# Designing a nanobody against a cyanobacterial abortive phage resistance protein

Target, an abortive phage resistance protein from Cyanophyceae (possibly a single domain): MNKKKSSIKNKKEITNRGYSDRNNTVERRGETRKRLLIVCEGQETEPNYFNSLYKNLNKIHLYIQVKGAGRVTLSLVEKAIELKNEDGEYNEVWCVFDRDFKSENNNQQNFNRAIALALKENIRLAISNDAFELWYLLHYEYYTSATHRNNLSQKLEERLGKKYEKNLDLYEQYLKQRQQTAIKNAENLWKDTSSDTTKAIYFDKQHPENFPEITDQLIHEFTRKHNINPSTTVYSLVQRLIYLSEND

Starting nanobody, numbered sequentially along the chain: QVQLQESGGGLVQAGGSLRLSCAASERISDFYSIGWFRQGPGKEREFAAAIAWKIKIPYYADSVKGRFTISRDNDKNTVYLQMNSLKPDDTAVYYCAATKDPNSPDYDSPRSYDYWGQGTQVTVSS

Here is the predicted structure of the unmutated complex.
């Protein structure tokens, strides 16, 4: 579905205020696309995926920019804030990174700090336990077993019928036709552990502009749920991108 | 080479305030993070506060949160530590520290910082 209109600047003011500008005066323009920044831990895999996804979306309502930062957890969120401040025109900022329990820079303390900072700064999160490759595997099968990322890569290679390498662009040939299956699988995997208090952090089609108040309790619950292996909330970002591409 | 110089220390009564300054020989914008550590009598050096320079995000030790404020002044190439509601337990030598590495393990670890000042004494009398 595409919409060619989006010239109503007065109603866009409400949408922009939901995320894009807290401390700056922003001139309202007649028709502007939603501008979304995705800051990724990986420099190849995630950027390739999101750029290819974007090529397949209607661009009338949505502009995205994808940055592979090569940083993790707290350092990645700090980079996202830097980029947001440098260009104050983004309506939404998302960080995409892995919960890698055994990494020194992804220890529980740094992970908690990353979550707390992101939520406080209105940066949304898409996190995979224990690797982004889980999102790829969920395109092919509903996978519920706790496992290490090396096993995820092996299972992915079986489904692709070839060696998996991080620089591959898999979207058009392998992922596009399975995207709705992946969304359903990841959402079901996440829902079994979801509480009502965490729904508004993720994209909710029925309340697309709902964003919860940030409390210590909410931060605690969110960080605890992302410790569950396997899990991913990448599906929420994908749903948000589809929604924004189809709606003003 | 990189030099950091603290100033503003001194003697103050409990409940009082002091403002520490850290001046750098390089532009402060060249650093990723600048922080303050302190070492009390007979104690180990401990984290007090840090600021991620480019994004103005401050971090504080629980023992000083709400009482201390870290800030910066780009024009003066200086980082400040405003210390309010001072207690005798705040008595320490205060050190300014900096790193250029955004991937340092922890902002509250001395090991994350490559450059250190000489320290300035803060004494809080009861």

All structures and binding effects here are computed estimates that only experiments could confirm.

## CDR3 and the neighbouring loops

Does predicted binding survive p.Asp108Tyr, which replaces the binder's CDR3 salt bridge partner for target Arg113? Yes, about intact, and the starting design stays. Tyr108 hydrogen-bonds to Arg113 and rests against it and target Gln109. Binder Asp106 now meets target Asn106, while binder Tyr107 trades its packing against Arg113 for a hydrogen bond to target Glu78. These contacts may offset the lost charge pair.

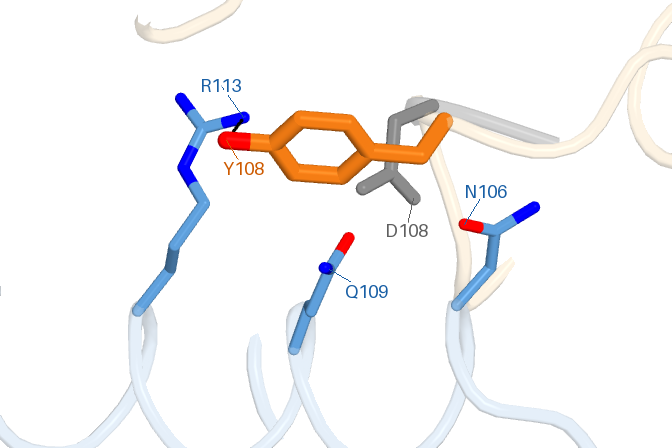
p.Asp108Tyr near target Asn106, Gln109 and Arg113, with the old side chain gray, the new one orange and target residues blue. The close-ups each come from a single predicted structure, whose polar contacts are dashed; the text counts only contacts that most of the models share.

How does p.Ala52Gly/p.Pro102Gly/p.Asn103Thr change predicted affinity? Binder Ala52 in CDR2 grazes target Glu78. In CDR3, Pro102 lies against target Arg71, and its backbone and Asn103 hydrogen-bond to target Ser75. The candidate probably lowers affinity and has no reliably modelled position on the target. Glycines may loosen the loops, but no single mutation can be blamed.

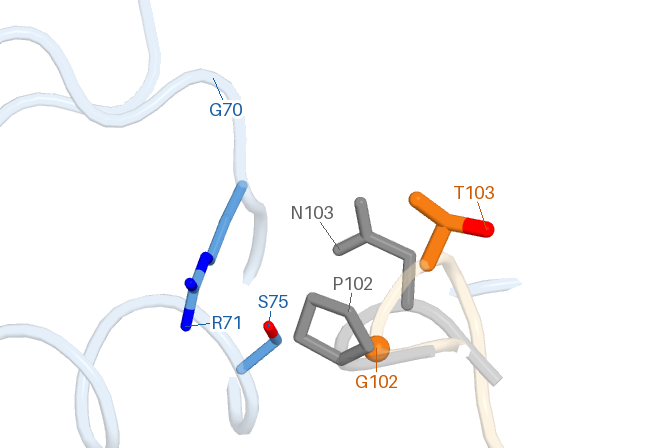
p.Pro102Gly/p.Asn103Thr overlaid on the earlier pose, near target Gly70, Arg71 and Ser75.

Where does p.Tyr107Phe land relative to the best design so far? Binder Tyr107 sits against target Leu74 and Arg113 and hydrogen-bonds to the latter. The candidate is predicted to fall below it, with its docking uncertain. Phenylalanine lacks only the hydroxyl, so that group's hydrogen bonding likely matters.

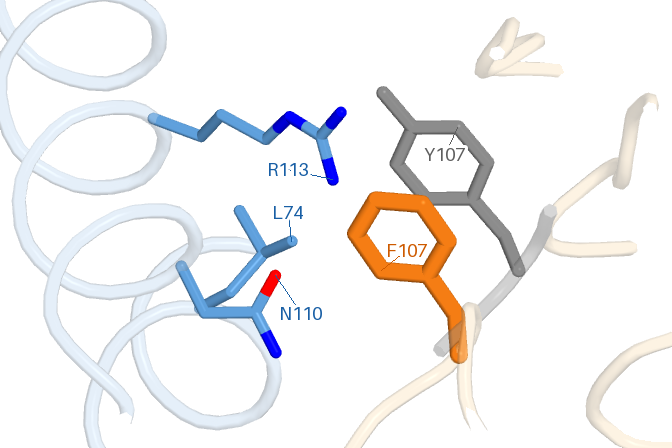
p.Tyr107Phe near target Leu74, Asn110 and Arg113.

Could p.Tyr32His/p.Tyr107Gln/p.Asp108Lys boost affinity? Binder Tyr32 in CDR1 leans on and hydrogen-bonds to target Glu78, while Tyr107 and Asp108 both hold target Arg113. No, the prediction is weaker binding, without a dependable complex. Losing the Tyr107 ring or putting a positive lysine beside arginine could each contribute.

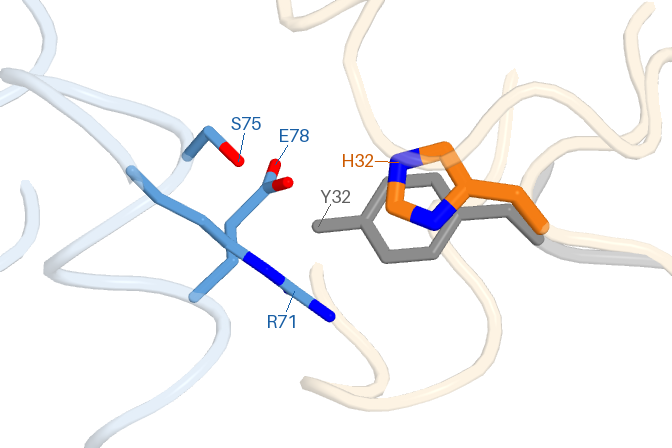
p.Tyr32His overlaid on the earlier pose, near target Arg71, Ser75 and Glu78.

## CDR2 and the helix carrying Glu78

What verdict describes the predicted effect of p.Ala52Tyr, where the binder's small alanine just reaches target Glu78? Decline. The binder can no longer be placed with confidence, perhaps because the ring is too bulky for the space beside this helix.

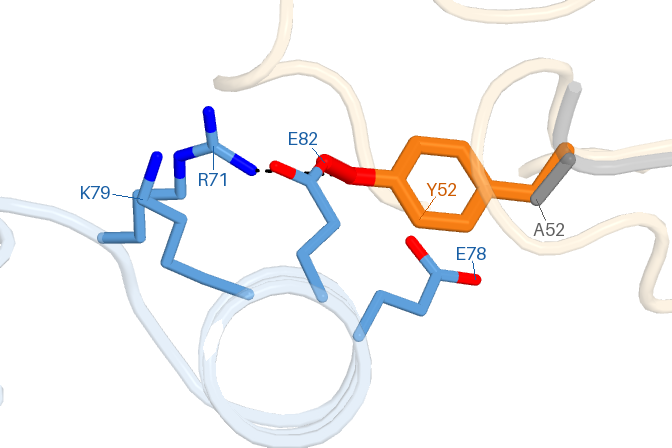
p.Ala52Tyr near target Arg71, Glu78, Lys79 and Glu82.

In which direction does p.Ile55Met/p.Tyr59Arg/p.Asn103Ser push binding? Binder Ile55 nestles against target Glu78, Ile81 and Glu82, Tyr59 hydrogen-bonds to Glu78, and Asn103 to target Ser75. The prediction moves downward, and no trustworthy arrangement emerges. Arginine could in principle pair with Glu78, but any such benefit seems insufficient in this combination.

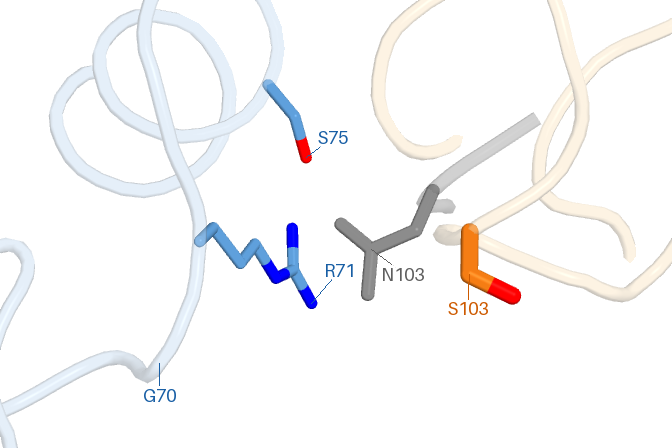
p.Asn103Ser overlaid on the earlier pose, near target Gly70, Arg71 and Ser75.

Does binding survive p.Tyr32Phe/p.Tyr107Ser/p.Asp108Glu intact? The original binder residues engage target Glu78, Leu74 and Arg113. No, it is expected to weaken, and the docking is unresolved. Glutamate preserves the charge, but the Tyr32 hydroxyl and Tyr107 ring both disappear, and either could matter.

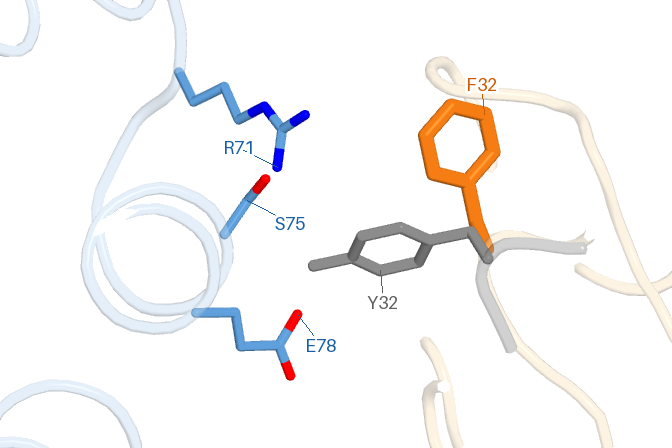
p.Tyr32Phe overlaid on the earlier pose, near target Arg71, Ser75 and Glu78.

How does p.Ile55Leu change predicted affinity, given that binder Ile55 fits against target Glu78, Ile81 and Glu82? It probably lowers it, leaving the binder's placement in doubt. Leucine is similarly hydrophobic but branches farther from the backbone, suggesting that shape matters here.

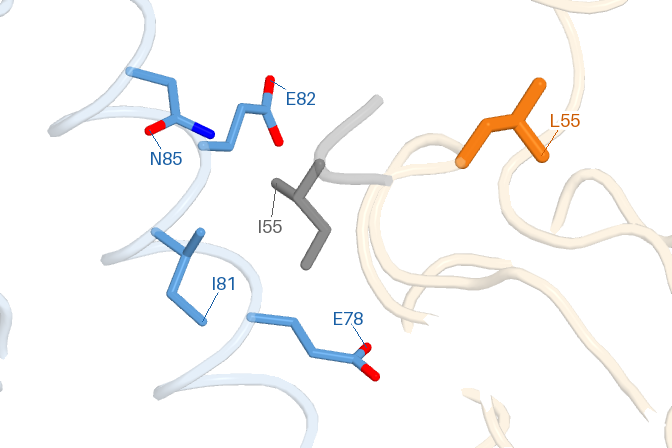
p.Ile55Leu overlaid on the earlier pose, near target Glu78, Ile81, Glu82 and Asn85.

Where does p.Tyr32Phe/p.Tyr59Val/p.Asp108Ala land? Both binder tyrosines hydrogen-bond to target Glu78, and Asp108 pairs with target Arg113. It is predicted below the best design so far, still the starting sequence, and yields no reliable complex. None of the replacements can make those polar interactions, a plausible collective cause.

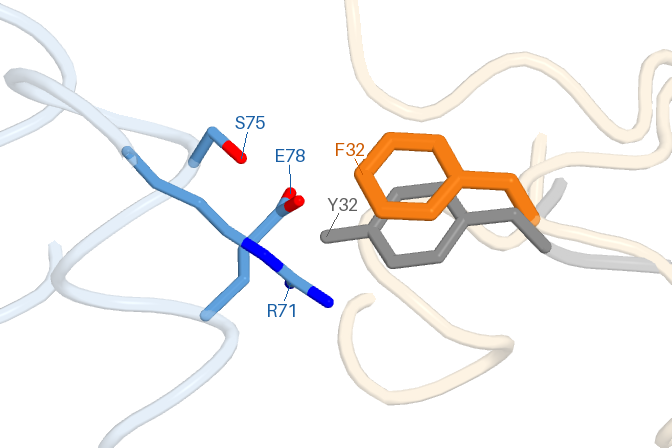
p.Tyr32Phe overlaid on the earlier pose, near target Arg71, Ser75 and Glu78.

Could p.Ala52Val, at the binder position that brushes target Glu78, boost affinity? Yes, a large gain is predicted, and this becomes the best design so far. Val52 still makes only glancing contact, but binder Lys54 gains a salt bridge to target Glu86. Valine may fill enough space to steady CDR2 without the crowding suspected for tyrosine.

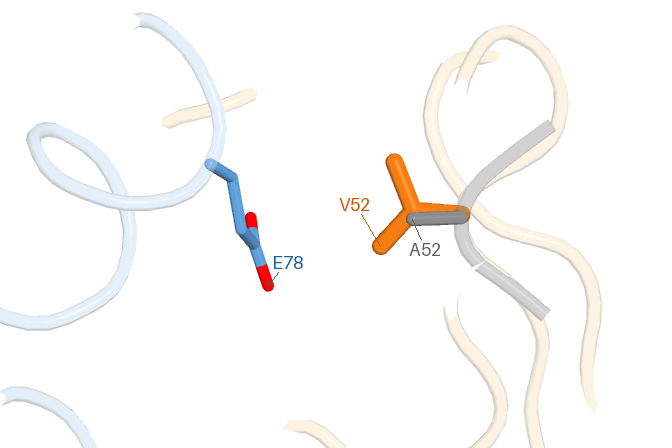
p.Ala52Val beside target Glu78.

## CDR1 and positions around the contact surface

What verdict describes the predicted effect of p.Tyr32Trp? Binder Tyr32 now hydrogen-bonds to target Arg71 as well as Glu78, against which it also rests. Decline, and a steep one. No convincing bound arrangement remains, possibly because the larger ring cannot fit among these charged side chains.

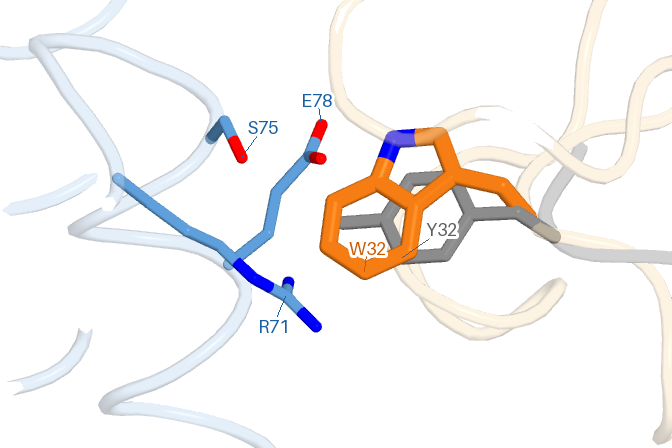
p.Tyr32Trp near target Arg71, Ser75 and Glu78.

In which direction does p.Ile34Met/p.Trp53Ile/p.Pro105Thr push binding? Binder Ile34 in CDR1 and Trp53 in CDR2 make no lasting target contact. Pro105 in CDR3 touches target Asn105 and hydrogen-bonds through its backbone to target Asn110. The prediction moves upward, and all three mutations are carried forward. Thr105 lies against target Ser75 and keeps a hydrogen bond to Asn110, while Met34 and Ile53 stay off the target. The gain could come from this new fit or from changes within the binder.

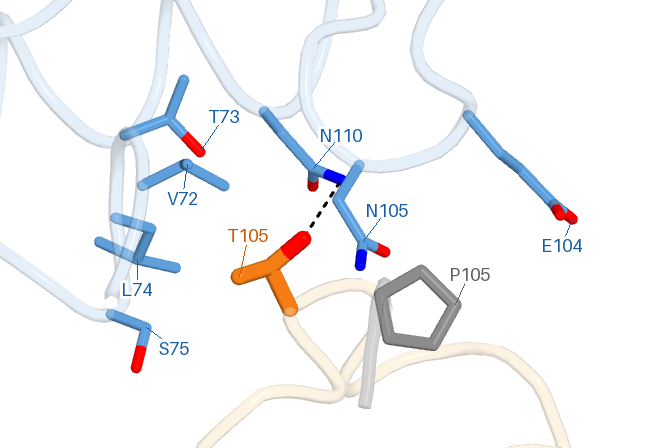
p.Pro105Thr near target residues including Leu74, Ser75, Asn105 and Asn110.

Does binding survive p.Tyr113Trp, at a binder CDR3 position with no persistent target contact? Yes, it is predicted to improve, and the mutation is kept. Trp113 also stays clear of the target. Binder Tyr107 leaves target Arg113 and hydrogen-bonds to target Glu78, while binder Tyr59 settles against Arg113. The effect seems indirect, perhaps through the shape of CDR3.

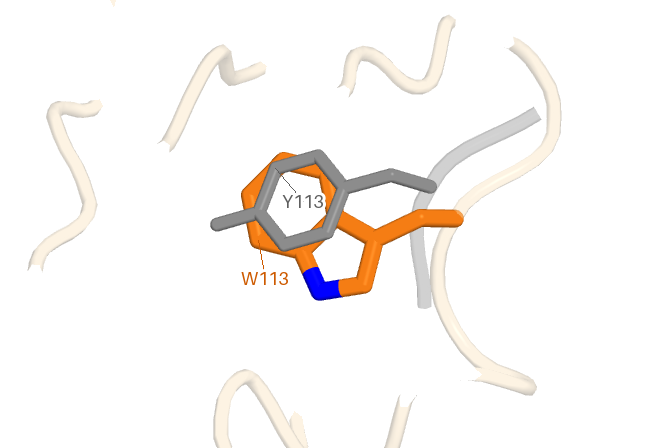
p.Tyr113Trp, with no target residue close enough to be drawn.

How does p.Ile55Ser/p.Ile57Leu/p.Tyr59Lys change predicted affinity? In CDR2, Ile55 covers target Glu78, Ile81 and Glu82, Ile57 touches target Leu117, and Tyr59 contacts target Leu74 and Arg113 while hydrogen-bonding to Glu78. The candidate probably lowers affinity sharply. Ser55 retains only Glu82, Leu57 touches Glu78 and Leu117, and Lys59 forms a salt bridge with Glu78. Binder Tyr107 returns to Arg113 and loses its bond to Glu78, and Tyr32 loses its bond to target Arg71. The new charge pair apparently cannot repay the lost packing and hydrogen bonds.

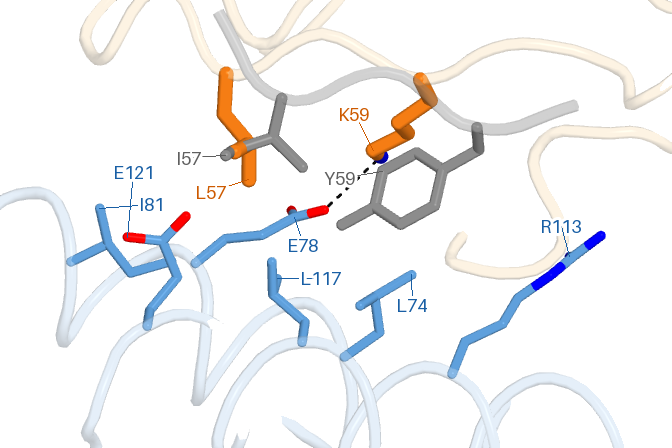
p.Ile57Leu/p.Tyr59Lys near target Leu74, Glu78, Ile81, Arg113, Leu117 and Glu121.

Where does p.Tyr32His land, given that binder Tyr32 both lies against and hydrogen-bonds to target Arg71 and Glu78? It is predicted on par with the best design so far and is not kept. His32 only skims Glu78, and binder Asn103 loses a backbone hydrogen bond to target Asn105. The contacts do not explain why these losses cost so little.

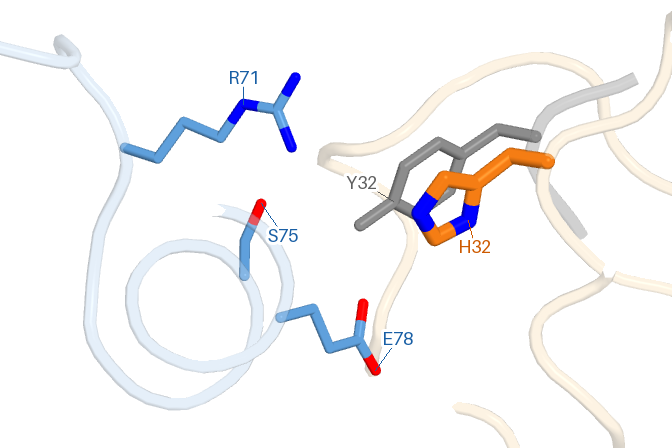
p.Tyr32His near target Arg71, Ser75 and Glu78.

## What the target wants from a binder

The best design overall carries p.Ile34Met/p.Ala52Val/p.Trp53Ile/p.Pro105Thr/p.Tyr113Trp. It has a confidently modelled interface and is predicted to bind far better than the starting nanobody.

Its sequence: QVQLQESGGGLVQAGGSLRLSCAASERISDFYSMGWFRQGPGKEREFAAAIVIKIKIPYYADSVKGRFTISRDNDKNTVYLQMNSLKPDDTAVYYCAATKDPNSTDYDSPRSWDYWGQGTQVTVSS

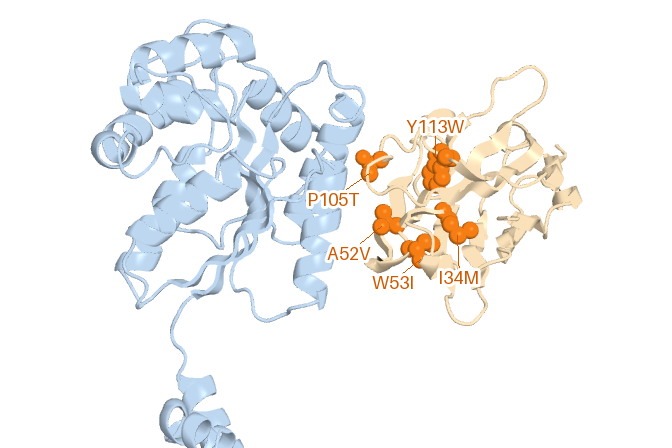
The final complex, with the target pale blue, the binder pale orange and side chains that differ from the start as orange spheres.

The predictions favor surrounding target Glu78 with hydrogen-bonding tyrosines at binder positions 32, 59 and 107, the latter two also covering target Leu74. The hydroxyl at 107 appears important, while position 32 also accepts histidine.

In CDR2, they favor compact branched side chains: valine at 52, and isoleucine at 55 against target Ile81. The favored design also sets Ile57 against target Leu117 and pairs Lys54 with target Glu82 and Glu86, though neither position was tested alone.

In CDR3, it holds target Arg71, Ser75, Asn105 and Asn110 through Pro102, Asn103 and Thr105, largely by backbone hydrogen bonds. Either aspartate or tyrosine at 108 suits target Arg113, and tryptophan at binder position 113 is favored despite making no steady contact.

The predictions argue against tyrosine at 52, tryptophan at 32, leucine at 55 and phenylalanine at 107, and against replacing several contact residues at once.